Editing a minibinder against a putative phage integrase from Termititenax

Charged and polar groups are costly to bury, because a binder must replace the water it strips from them. That was the problem posed by this site on a putative phage integrase from Termititenax, where arginine, lysine and histidine lay among tyrosines and exposed backbone. All structures and outcomes here came from a predictive model, without measurement, and real binding may differ.

Target sequence (possibly a single domain): MKICNETEIKKLFGDRKTPSETLYYMALCYYSALRVSEALQYDGSNIITGKGGHERFVYFSKEAEKYAADVNSKQLTRHAIYNRVYRASARALGYGISPHDLRRSRATVLYKKTHNISKIQMLLGHKDASTTFQYIIYEENDVEKTYRFCFSR

Starting binder, 94 residues: MSKETEEFLNEIDEAVDKNLDDDYDFELHFFPSDDKNKGELIIPIFKNDIPKIIISATEDAFEVVLKRGEYTPQEIKMLEEASEVVEKYRKVFQ

In the first step, tyrosine was put in place of the binder's Phe26. This first-strand residue lay against target Arg78 and hydrogen bonded through its backbone to Arg78 and Tyr82. The edit was predicted to be neutral for binding. Tyrosine kept the packing and the backbone bond to Tyr82, but now bonded to Arg78 through its side chain, perhaps an even trade. Phenylalanine stayed.

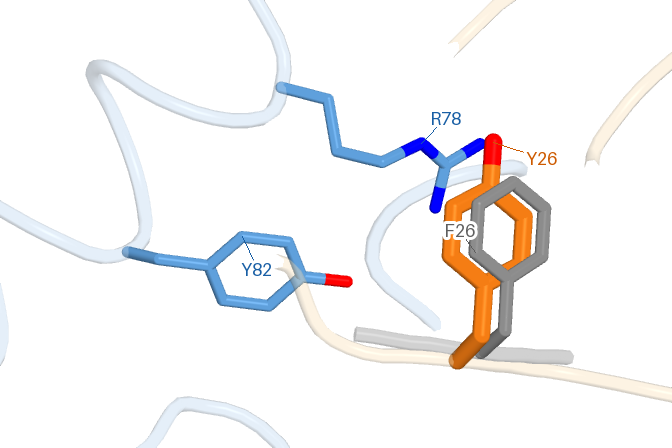
Tyrosine in place of Phe26 near target Arg78 and Tyr82, with the old side chain gray, the new one orange and target residues blue. These views use one predicted model apiece and draw its polar contacts as dashes; a bond that most other predictions lack is treated as absent in the text.

Next came tyrosine in place of Leu66, which rested on target Val143 from the binder's fourth strand. Relative to the starting design, this seemed to leave predicted complex formation unaffected. The ring met the same valine and found no further partner, suggesting that leucine already supplied enough nonpolar surface. The edit was set aside.

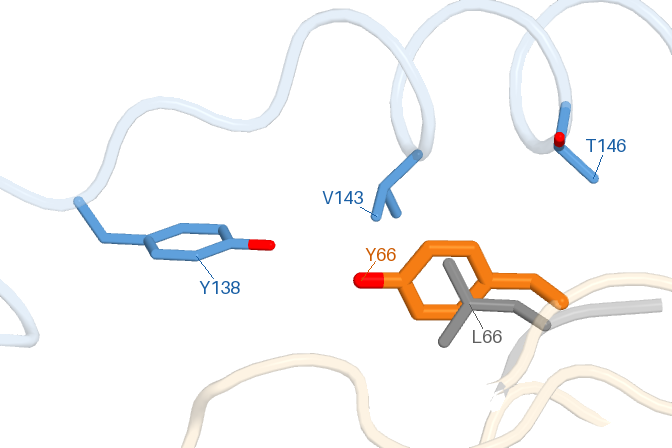
Tyrosine in place of Leu66, with target Tyr138, Val143 and Thr146.

The following step placed tryptophan at the binder's Asp23, a loop residue that formed a salt bridge with target Lys127. The computed outcome was a more stable complex. The indole lay against target His54, and contact between the rings may have been worth more than an exposed ion pair. Elsewhere, binder Asp25 gained a hydrogen bond to the backbone of target Ser37, while binder Phe26 and Glu27 lost contacts with target Tyr82. The Trp23 variant became the best design so far.

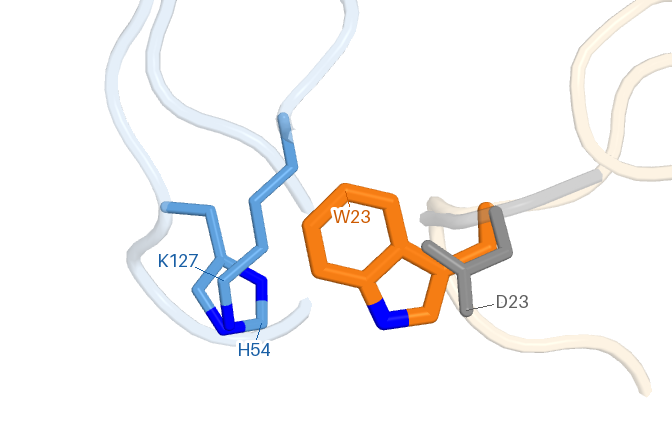
Tryptophan in place of Asp23, with target His54 and Lys127.

Arginine was then tried in place of the binder's Glu27, a first-strand residue hydrogen bonded to target Ser98 and the backbone of His100. Much of the predicted affinity was lost as a result. The model could not place the binder reliably, so there were no new contacts to read. A likely cause was the exchange of a hydrogen-bond acceptor for a longer, positively charged donor. Glutamate was retained.

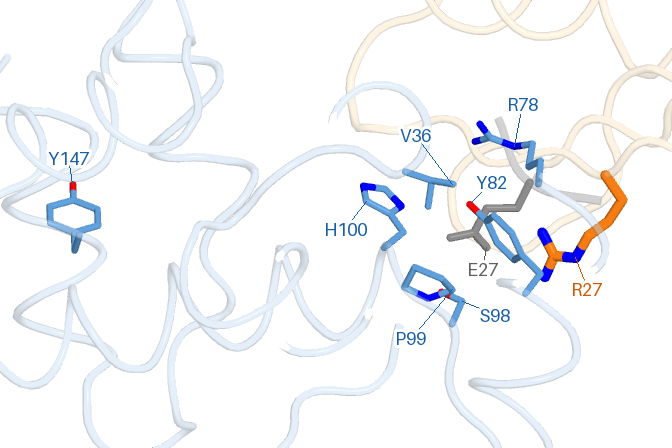
Arginine in place of Glu27, with target Val36, Arg78, Tyr82, Ser98, Pro99, His100 and Tyr147.

Another step put arginine in place of Asp22. This binder loop residue nestled against target Gly50 and Lys51, hydrogen bonding to His54 and to the backbone of Lys51 and Gly52. The edit was predicted to be strongly unfavorable for binding. No dependable arrangement of the complex emerged. A short carboxylate plausibly suited the backbone amides of this target loop, whereas arginine could not accept their bonds and brought positive charge near a lysine. Asp22 stayed.

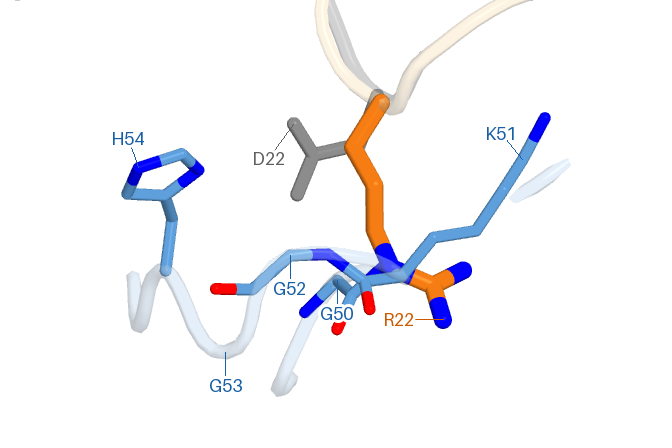
Arginine in place of Asp22, laid onto the earlier design's pose, with target Gly50, Lys51, Gly52, Gly53 and His54.

Valine in place of Pro44 altered a second-strand position that had no consistent target contact in the best design so far. Against that design, it seemed to disfavor complex formation in the model. Valine did reach target Tyr147 and Phe151, but binder Asp25 lost its bonds to target Arg78 and the Ser37 backbone, and binder Phe26 lost its backbone bond to Arg78. The added nonpolar contact may have shifted the binder at the expense of these polar anchors. Proline was kept.

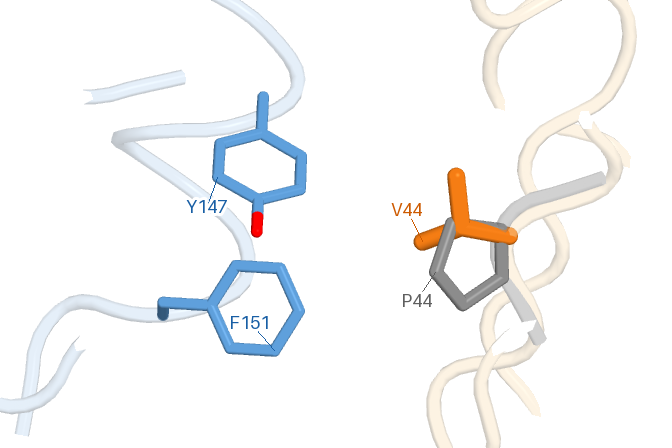
Valine in place of Pro44, with target Tyr147 and Phe151.

The next edit was valine in place of the binder's His29, which sat on the first strand against target Tyr82 and Phe151. Its predicted outcome was a greatly destabilized complex. The binder's position became uncertain, leaving no contacts from which to infer a cause, and the edit was dropped.

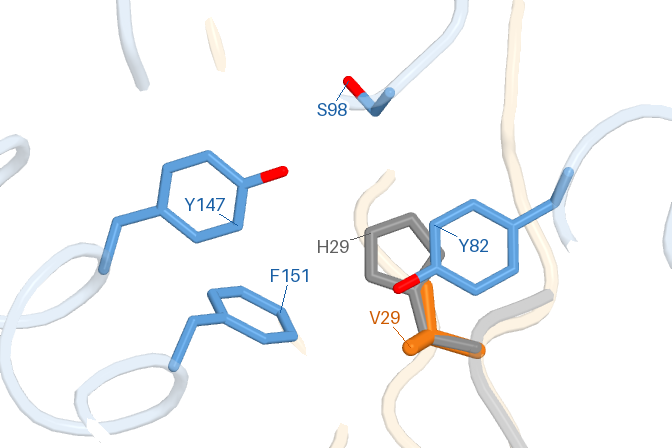
Valine in place of His29, laid onto the earlier design's pose, with target Tyr82, Ser98, Tyr147 and Phe151.

Tyrosine in place of Phe26 came up again, now with Trp23 present. Here the phenylalanine lay against target Arg78 and bonded to it through the backbone. As a result of the edit, predicted affinity fell sharply. Tyrosine made the same contacts as in its earlier appearance, but binder Asp25 lost its hydrogen bonds to target Ser37, and binder Leu28 its backbone bond to target His79. The strand appeared to shift toward target Tyr82, undoing bonds that had arrived with Trp23, which might explain why a once harmless edit was now costly. Phe26 remained.

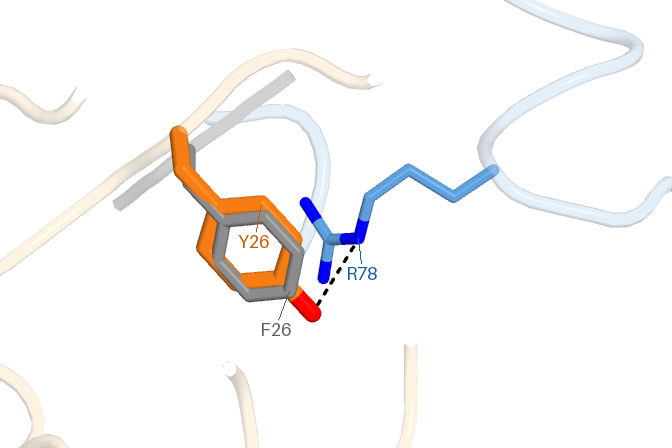
Tyrosine in place of Phe26 in the Trp23 design, with target Arg78.

Methionine was then put in place of the binder's His29, still the neighbor of target Tyr82 and Phe151. It was predicted to be highly unfavorable for binding. The model gave no trustworthy complex, so the reason stayed unclear, although a flexible nonpolar chain might have seemed a fair match for aromatic rings. It was not carried forward.

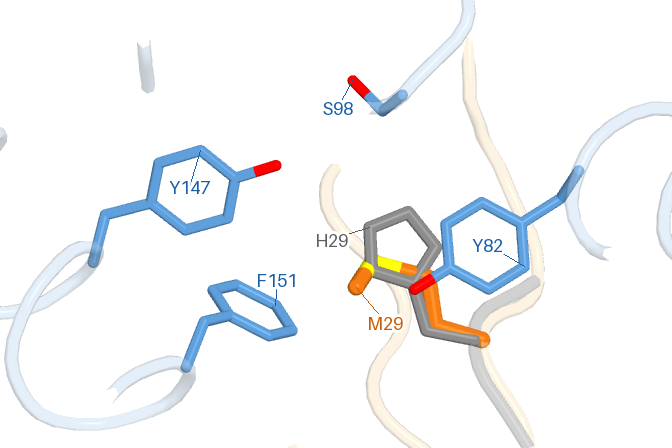
Methionine in place of His29, laid onto the earlier design's pose, with target Tyr82, Ser98, Tyr147 and Phe151.

Tryptophan in place of His29 set a larger ring beside the same target residues, Tyr82 and Phe151. Compared with the best design so far, it seemed to make little difference to predicted complex formation. The indole kept those partners and extended to target Ser98 and Tyr147. There was evidently room for bulk, but the wider contact brought no clear benefit, and histidine stayed.

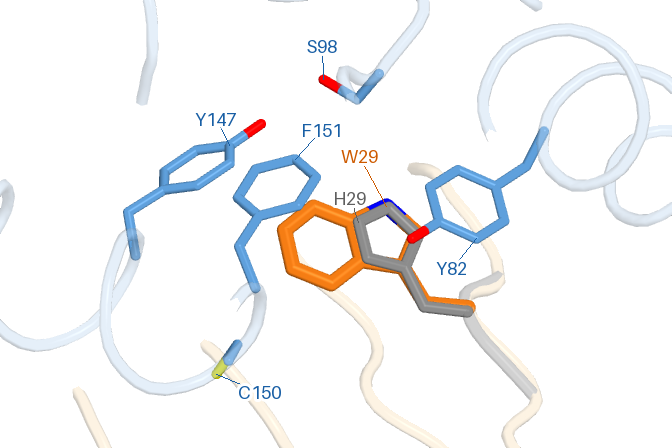
Tryptophan in place of His29, with target Tyr82, Ser98, Tyr147, Cys150 and Phe151.

In the binder's first helix, glutamate was tried in place of Asp13, which leaned on target Arg78 and formed a salt bridge with it. The computed outcome was a much less stable complex. Glutamate preserved both interactions, yet binder Asp25 lost its hydrogen bonds to target Val36 and Ser37. Since Asp25 also paired with Arg78, the extra methylene may have disturbed the spacing of a shared network. Aspartate was retained.

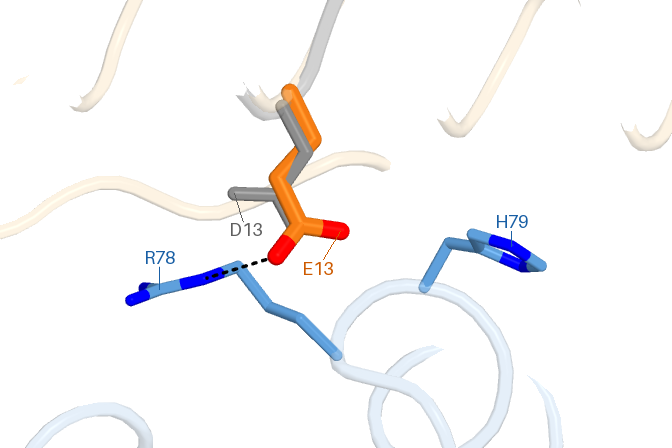
Glutamate in place of Asp13, with target Arg78 and His79.

Tyrosine in place of Phe30 added a hydroxyl to a first-strand binder residue that only grazed target His79. As a result, predicted affinity was gained. The tyrosine had no persistent contact with the target, so the contacts did not explain the gain; an effect on the binder's own fold was one possibility. Tyr30 joined Trp23 in the best design so far.

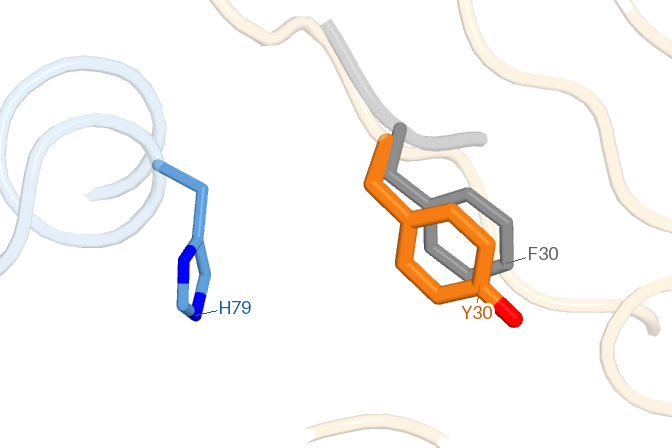
Tyrosine in place of Phe30, with target His79.

On that background, alanine was put in place of the binder's His29, whose remaining partner was target Tyr82. The edit was predicted to be neutral for binding. The methyl group still met Tyr82, and binder Phe31 picked up target Tyr86, perhaps offsetting the missing ring. The edit was not adopted.

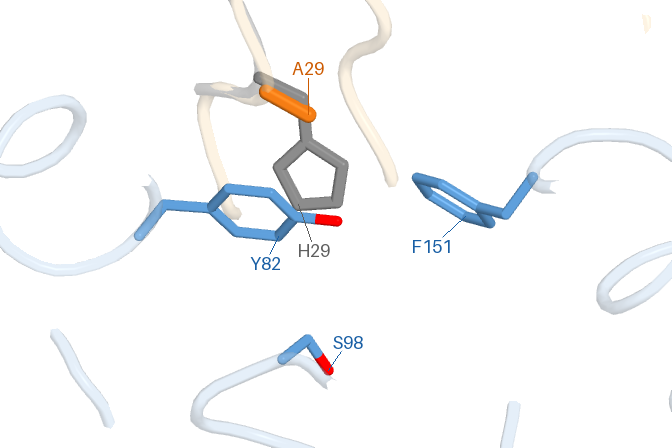
Alanine in place of His29, with target Tyr82, Ser98 and Phe151.

Glycine in place of His29 removed the side chain that lay against target Tyr82 altogether. Relative to the best design so far, modelled complex formation seemed unaffected. Glycine only brushed Tyr82, while binder Glu27 gained contact with it and Phe31 again reached target Tyr86. The histidine ring thus appeared dispensable in this background, though it was left in place.

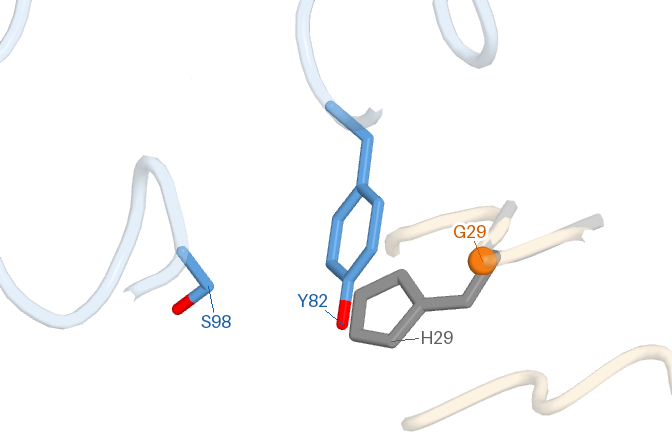
Glycine in place of His29, with target Tyr82 and Ser98.

Arginine in place of the binder's His29 brought a long, charged side chain to the spot beside target Tyr82. The predicted outcome was a stabilized complex. Arginine kept the Tyr82 contact and added a hydrogen bond to the backbone of target Tyr147, while binder Phe31 and Ile42 settled against target Arg153 and Tyr147, respectively. Reaching a backbone carbonyl, which no other residue tried here was seen to do, probably accounted for the gain. This did not explain why valine and methionine had fared so poorly, although both were tried before Tyr30 arrived. Arg29 was carried forward.

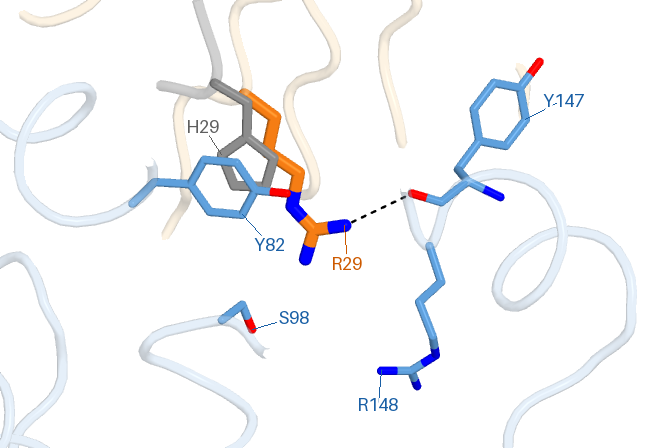
Arginine in place of His29, with target Tyr82, Ser98, Tyr147 and Arg148.

The best design overall combined Trp23, Arg29 and Tyr30. It was predicted to bind far better than the starting design, with a confidently modelled interface.

Final sequence: MSKETEEFLNEIDEAVDKNLDDWYDFELRYFPSDDKNKGELIIPIFKNDIPKIIISATEDAFEVVLKRGEYTPQEIKMLEEASEVVEKYRKVFQ

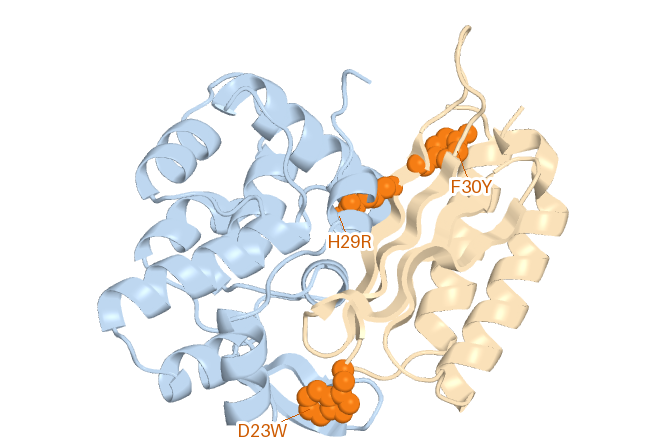
The whole final complex, with the target pale blue, the binder pale orange and the side chains that differ from the start as orange spheres.

The predictions favored a binder that met this target with precisely placed acids. Binder Asp13, Asp17 and Asp25 surrounded target Arg78, with Asp25 also bonding to Val36 and Ser37. Binder Asp22 held the target loop at Lys51, and binder Glu27 engaged target Ser98 and His100. Around this network, the model preferred tryptophan at binder position 23 against target His54 and Lys127, phenylalanine at 26 against Arg78, and arginine at 29 reaching the Tyr147 backbone. Tyrosine at 30 was favored for no evident reason, and leucine sufficed at 66.

The predictions argued against arginine at 22 or 27, a longer acid at 13, valine at 44, valine or methionine at 29, and tyrosine at 26 once Trp23 was present. Every setback that could be examined involved lost hydrogen bonds from binder Asp25, so the modelling favored protecting that network over simply adding contact area.